# Substitutions in a nanobody against a Ciona AD domain-containing protein

Target, an AD domain-containing protein from Ciona: KEWVGYSVNEILKLLNTKVEIVLKNGKKVTGSVYTIDPVTHTIVVYQDQKISTIFGHSVKSVEVLIESTQQMREKLDKLLEKNEKLFDHEYLRSRKLELEKWFVKNRIPIEISDDKLCVADVVTILPPYDVDSCHASNEIILSRIQKLISTMPQ

Starting nanobody, numbered sequentially: QVQLQESGGGLEQAGDSLRLSCAASGLTSSLTITGWFRQAPGKEREFVAYINWSGDKTYYTNSVKGRFTISRDNAKNTVYLQMNSLKPEDTAVYYCARARDLAEILFQEDIGYWGQGTQVTVSS

Computed backbone of the complex, before any changes:
Amino acid sequence: KEWVGYSVNEILKLLNTKVEIVLKNGKKVTGSVYTIDPVTHTIVVYQDQKISTIFGHSVKSVEVLIESTQQMREKLDKLLEKNEKLFDHEYLRSRKLELEKWFVKNRIPIEISDDKLCVADVVTILPPYDVDSCHASNEIILSRIQKLISTMPQ
Amino acid sequence: QVQLQESGGGLEQAGDSLRLSCAASGLTSSLTITGWFRQAPGKEREFVAYINWSGDKTYYTNSVKGRFTISRDNAKNTVYLQMNSLKPEDTAVYYCARARDLAEILFQEDIGYWGQGTQVTVSS
Repeated sequence: KEWVGYSVNEILKLLNTKVEIVLKNGKKVTGSVYTIDPVTHTIVVYQDQKISTIFGHSVKSVEVLIESTQQMREKLDKLLEKNEKLFDHEYLRSRKLELEKWFVKNRIPIEISDDKLCVADVVTILPPYDVDSCHASNEIILSRIQKLISTMPQ
Repeated sequence: QVQLQESGGGLEQAGDSLRLSCAASGLTSSLTITGWFRQAPGKEREFVAYINWSGDKTYYTNSVKGRFTISRDNAKNTVYLQMNSLKPEDTAVYYCARARDLAEILFQEDIGYWGQGTQVTVSS
């Protein structure tokens, strides 16, 4: 059965499973299925903290290696959660204000400029305003700002 | 031994101007950043502005941006804070500080060299 001939129900059974994908050129890709486009049969897989896209027409076969586990679902859910937060305007607005208040409480000079939080023109914090969203050229300052964010109480 | 002395504080009316000075003495060549901070009654000390050694990088907290100007005269080892369009909210003891780098200025608990402060009072 051709991969592009799989039904939506068959595709849904592959979500959150670890698979081996054999390409028509003979190459093999192993990873956890993040999503599959039901029209194009393009597969998005997660492996070694990297997301890869495999076009459906390039796929020869897909074999389940490991059924979905709670650990795999939790990893994929965390990746989905981060992406979903980027589109949640109420979450982003609230997070930005909470972070500003936290920095003011710690007497760090911080300024809101559009969607950015700026620490005295040396650190920029972008949506979704988590520890990994900080950008600075000074590694010492970056590390200290990241630590300050990580210690913010909920 | 490094010593910092603020001067120029006083009593002003809203809308007036005042210029503060921070003169440094001692071996200050490694203290490349100068900052101004202020502490209003009953509040914690807050950052106002900083300037680097060459004077080409400055930053101001939002509440003073456009009204205050920080500058330096390296020949006199002195940093100034020109305070225009004063508001009652500017009432505070103003402190200058010298720091080795920008990280110390941003994390003020790390600053080792402070002046004793000069009082600025702005009446309405």

Every structure and binding outcome here came from computation, not experiment.

## Phenylalanine 107 to leucine

In the starting design, the first template, the binder's CDR3 residue Phe107 packed against target Ile108, Arg144 and Ile145. Once leucine was introduced, the nanobody became a far weaker predicted binder. No reliable pose emerged, perhaps because leucine could not replace the ring's broad, flat surface.

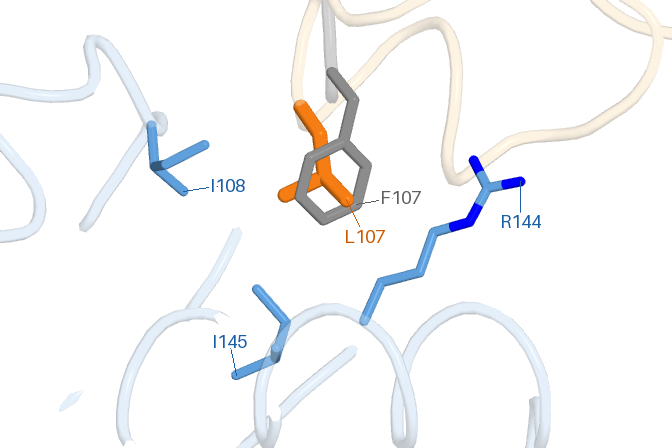
Phenylalanine 107 to leucine beside target Ile108, Arg144 and Ile145, with the old side chain gray, the new one orange and target residues blue. In every panel, a dashed line is a polar contact in that particular model; the discussion ignores those that don't recur across predictions.

## Alanine 103 to glutamate

Ala103 in CDR3 rested against the target's helical Ile141. After the change to glutamate, the binder was predicted to hold on more tightly, and this variant became the template.

Glu103 kept that contact, packed against target Arg144 and formed a salt bridge with it, a likely source of the gain. The binder's Tyr50 also gained a hydrogen bond to target Asp121, and its Leu106 reached target Val122.

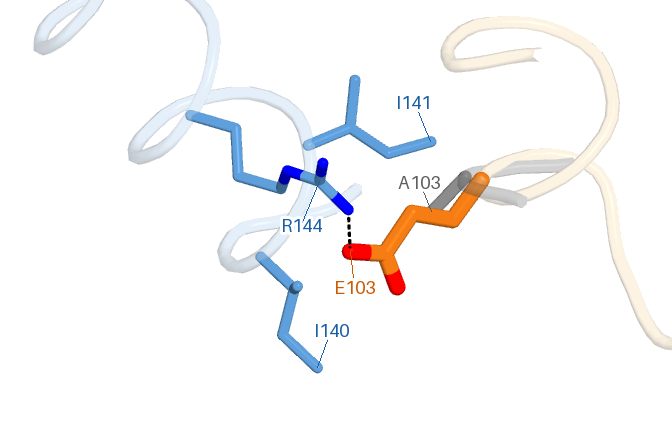
Alanine 103 to glutamate, with target Ile140, Ile141 and Arg144.

## Tyrosine 50 to tryptophan and phenylalanine 107 to isoleucine

Tyr50 in CDR2 hydrogen-bonded to target Asp121, while Phe107 lay against target Ile108, Arg144 and Ile145. Together, the substitutions were expected to lower affinity sharply. No trustworthy pose was found, and the loss of the hydroxyl could not be separated from that of the phenyl ring.

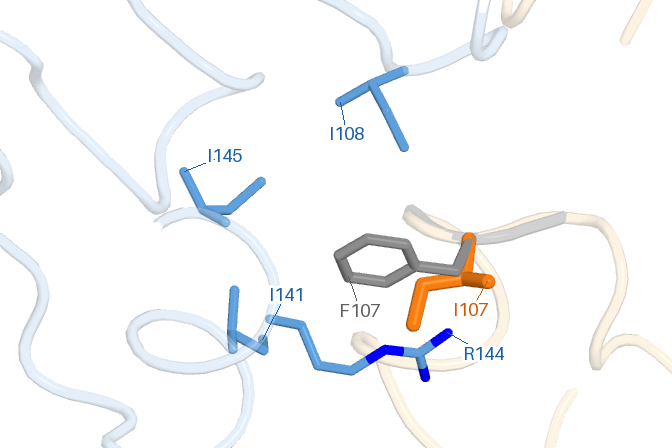
Phenylalanine 107 to isoleucine, laid onto the earlier pose, with target Ile108, Ile141, Arg144 and Ile145.

## Phenylalanine 107 to valine

Here only Phe107 changed, at its contact with target Ile108, Arg144 and Ile145. This variant was computed to bind far more weakly than the template. Its placement was uncertain; valine was probably too short to span those residues.

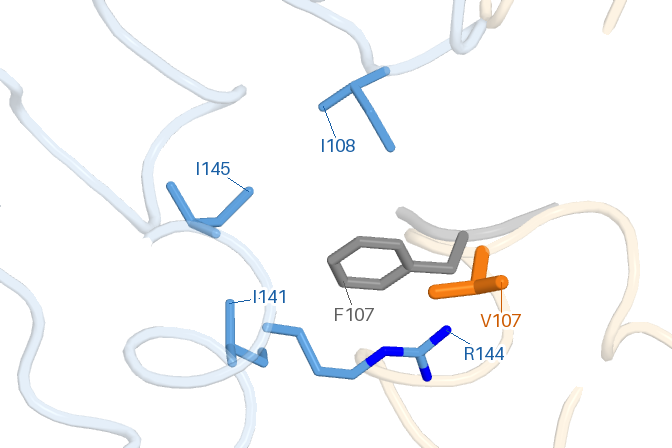
Phenylalanine 107 to valine, laid onto the earlier pose, with target Ile108, Ile141, Arg144 and Ile145.

## Leucine 106 to tyrosine

Leu106 in CDR3 nestled among target Pro109, Val119, Val122 and Ile141. The prediction for tyrosine was a large loss in affinity. No dependable pose remained, suggesting that this nonpolar pocket lacked room for a ring.

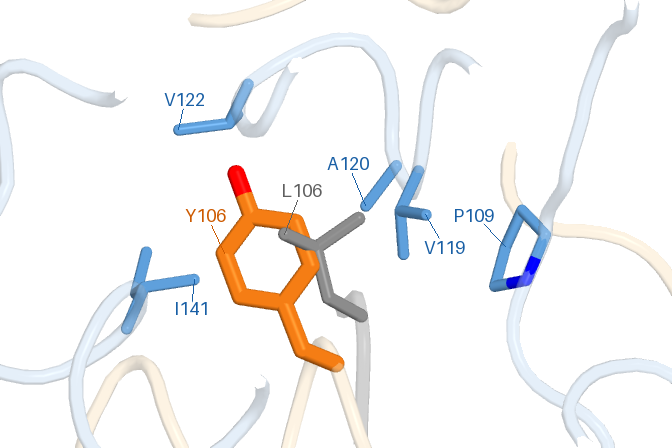
Leucine 106 to tyrosine, with target Pro109, Val119, Ala120, Val122 and Ile141.

## Leucine 102 to isoleucine and leucine 106 to phenylalanine

Leu102 in CDR3 only grazed target Val122 and Ile141, whereas Leu106 sat in the pocket. In predicted binding, the variant was severely impaired. It had no convincing pose. Crowding at 106 would fit the tyrosine result, although Ile102 may have contributed.

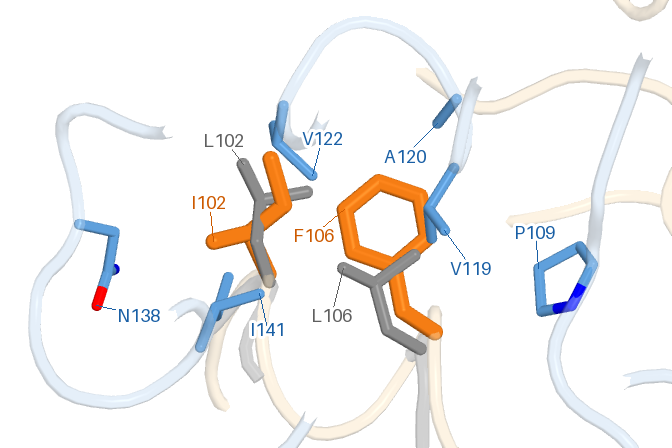
Leucine 102 to isoleucine and leucine 106 to phenylalanine, with target Pro109, Val119, Ala120, Val122, Asn138 and Ile141.

## Tryptophan 53 to arginine and glycine 112 to lysine

Neither Trp53 in CDR2 nor Gly112 in CDR3 touched the target consistently. Once both were replaced, the nanobody became a tighter predicted binder and the new template. Arg53 and Lys112 made no lasting contacts either, so the interface did not explain the gain, and neither could be credited alone.

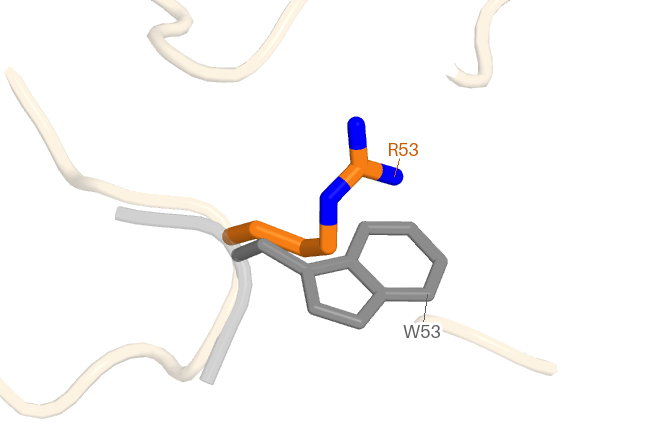
Tryptophan 53 to arginine, with no target residue close enough to draw.

## Glutamate 103 to tryptophan

Glu103 lay against target Ile141 and Arg144, pairing with the arginine's charge. With tryptophan there, the modelled hold was far looser than the template's. No reliable pose emerged. The salt bridge was no longer possible, but alanine had bound in the models without it, so bulk probably mattered too.

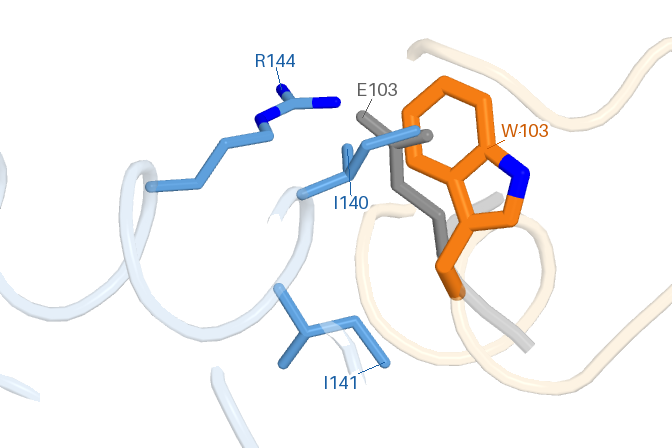
Glutamate 103 to tryptophan, with target Ile140, Ile141 and Arg144.

## Phenylalanine 107 to valine and aspartate 110 to alanine

Both CDR3 residues met target Arg144, Phe107 by packing and Asp110 through a salt bridge. The pair of substitutions was expected to reduce affinity greatly. The pose was unresolved, as with valine alone, so little was learned about Asp110.

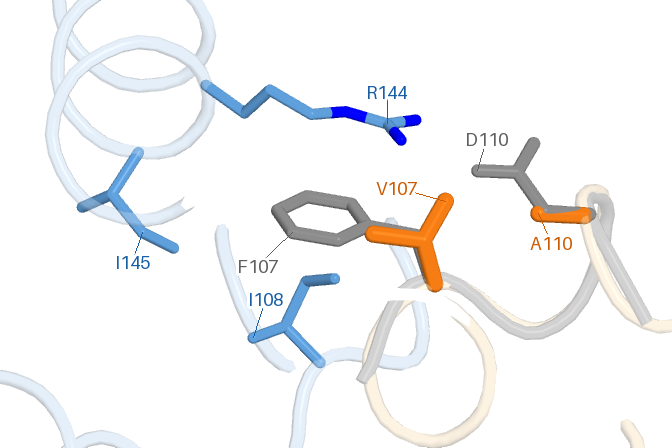
Phenylalanine 107 to valine and aspartate 110 to alanine, laid onto the earlier pose, with target Ile108, Arg144 and Ile145.

## Leucine 102 to tyrosine and aspartate 110 to asparagine

Leu102 brushed target Val122 and Ile141, and Asp110 paired with target Arg144. This variant was predicted to bind much more weakly than the template. It could not be placed with confidence; the added bulk, the lost charge or both may have been responsible.

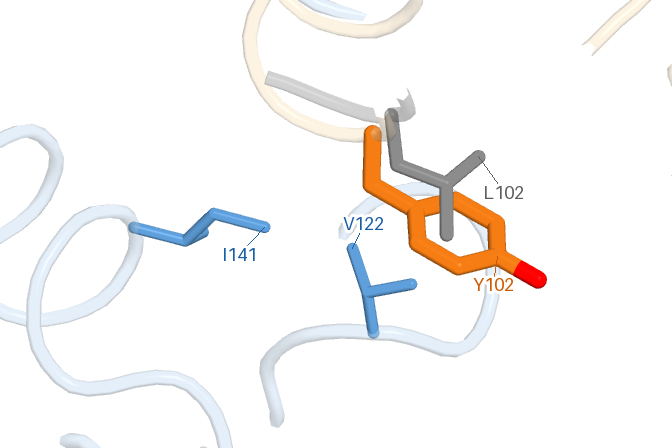
Leucine 102 to tyrosine, with target Val122 and Ile141.

## Lysine 57 to serine and glutamine 108 to lysine

Lys57 in CDR2 formed a salt bridge with target Asp121, and Gln108 in CDR3 leaned on the target's loop residue Arg107. The computed verdict was a steep drop in affinity. No credible pose was found. Serine removed an attraction and lysine may have repelled the arginine, but neither was tested alone.

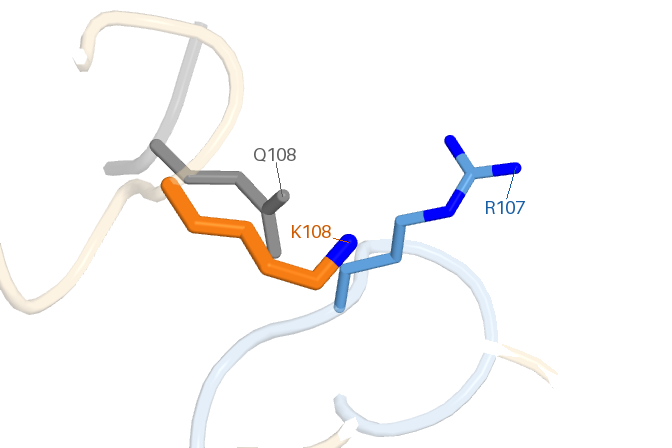
Glutamine 108 to lysine, with target Arg107.

## Phenylalanine 107 to methionine

The template retained Phe107 against target Ile108, Arg144 and Ile145. With methionine, predicted binding was heavily impaired. The pose was again uncertain, suggesting that even a long nonpolar chain could not stand in for the aromatic ring.

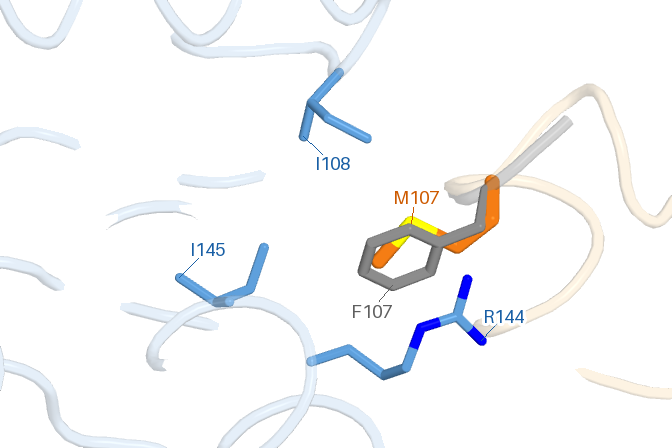
Phenylalanine 107 to methionine, with target Ile108, Arg144 and Ile145.

## Glutamine 108 to tyrosine

The binder's Gln108 rested on target Arg107. Once tyrosine was introduced, the nanobody became a weaker predicted binder.

Tyr108 still packed there, and binder Glu103 gained contact with target Ile140. However, framework Glu44 lost its packing on target Arg107, and Tyr50 its hydrogen bond to target Asp121. The ring may have shifted the fit, at a cost not offset by separating the like charges of binder Arg45 and target Arg107.

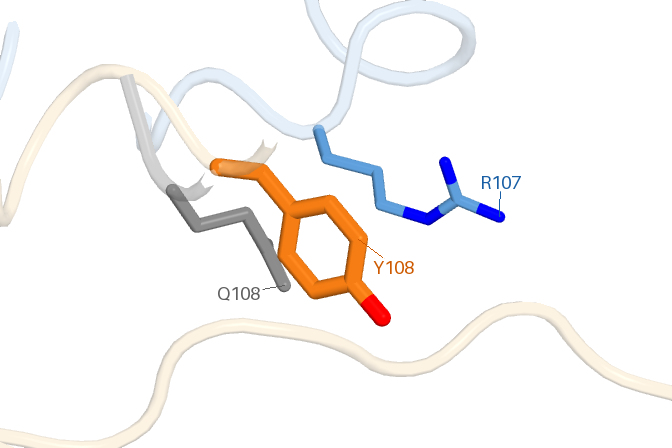
Glutamine 108 to tyrosine, with target Arg107.

## Leucine 106 to tryptophan

Leu106 occupied the pocket lined by target Pro109, Val119, Val122 and Ile141. After the change to tryptophan, the binder was predicted to hold on far more loosely. Like the other aromatic variants here, it lacked a dependable pose, probably through crowding.

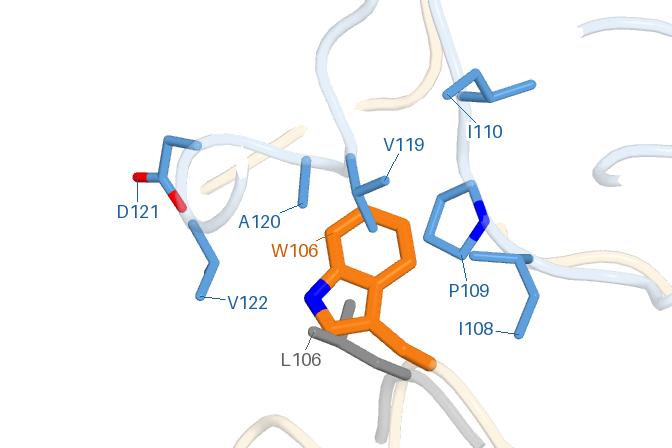
Leucine 106 to tryptophan, laid onto the earlier pose, with target Ile108, Pro109, Ile110, Val119, Ala120, Asp121 and Val122.

## Arginine 53 to tryptophan and glutamate 103 to alanine

Arg53 had no regular target partner, while Glu103 engaged target Ile141 and Arg144. Restoring both starting residues was expected to lower affinity.

Trp53 made no consistent contact, and Ala103 only skimmed target Ile140, Ile141 and Arg144. The salt bridge vanished, as did Tyr50's bond to target Asp121 and Leu106's contact with target Val122. This mirrored the earlier glutamate gain, pointing to position 103 without excluding a role for 53.

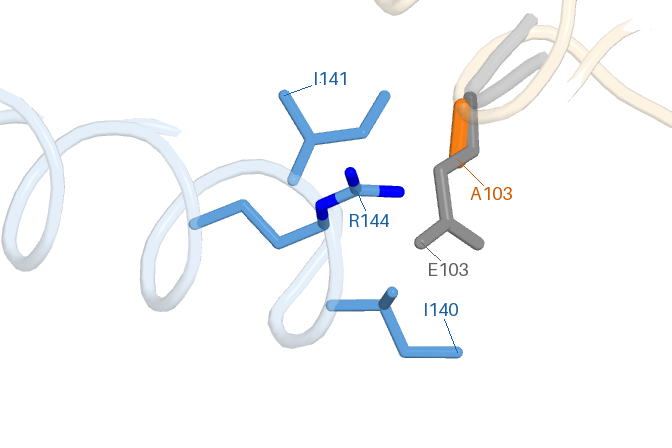
Glutamate 103 to alanine, with target Ile140, Ile141 and Arg144.

## Glutamate 109 to aspartate

Glu109 in CDR3 made only a glancing contact with target Arg107. The aspartate variant was computed to bind more strongly and became the template. Asp109 formed a salt bridge with that arginine, presumably because the shorter side chain positioned the same charge better.

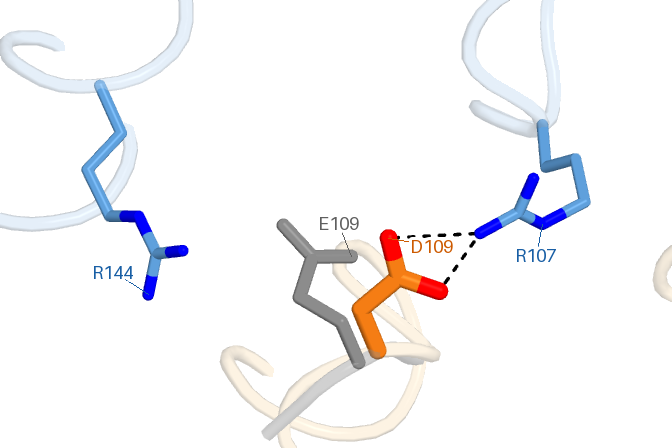
Glutamate 109 to aspartate, with target Arg107 and Arg144.

## What the predictions favored

The best design carried tryptophan 53 to arginine, alanine 103 to glutamate, glutamate 109 to aspartate and glycine 112 to lysine. Its predicted binding far exceeded the starting design's, and its interface was modelled with confidence.

Final nanobody: QVQLQESGGGLEQAGDSLRLSCAASGLTSSLTITGWFRQAPGKEREFVAYINRSGDKTYYTNSVKGRFTISRDNAKNTVYLQMNSLKPEDTAVYYCARARDLEEILFQDDIKYWGQGTQVTVSS

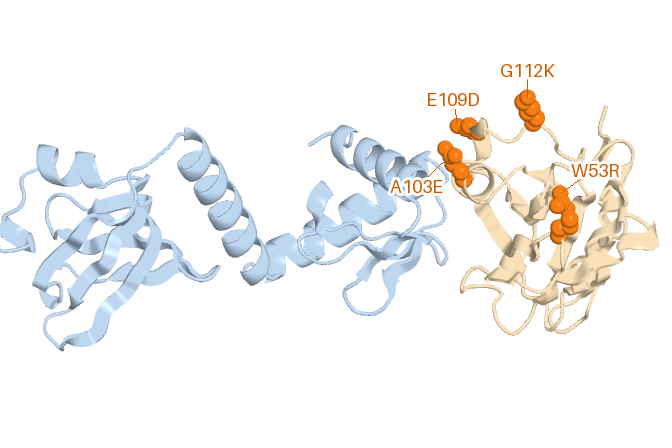
The final complex, with the target pale blue, the binder pale orange and substituted side chains as orange spheres.

The predictions favored a closely fitted nonpolar core in CDR3: leucine at 106, among target Pro109, Val119, Val122 and Ile141, and phenylalanine at 107, against target Ile108, Arg144 and Ile145.

Around that core, they favored complementary charges. Binder Glu103 and Asp110 paired with target Arg144, and binder Asp109 and Glu44 with target Arg107, whose backbone also hydrogen-bonded to Gln108. Binder Lys57 and Tyr50 engaged target Asp121, while Tyr59, Thr61 and Asn62 hydrogen-bonded to target Glu111. Of these charged and polar positions, only 103, 108 and 109 were tested individually.

The substitutions to avoid, by these predictions, were aromatic rings at binder position 106, aliphatic chains at 107, tryptophan at 103 and tyrosine at 108.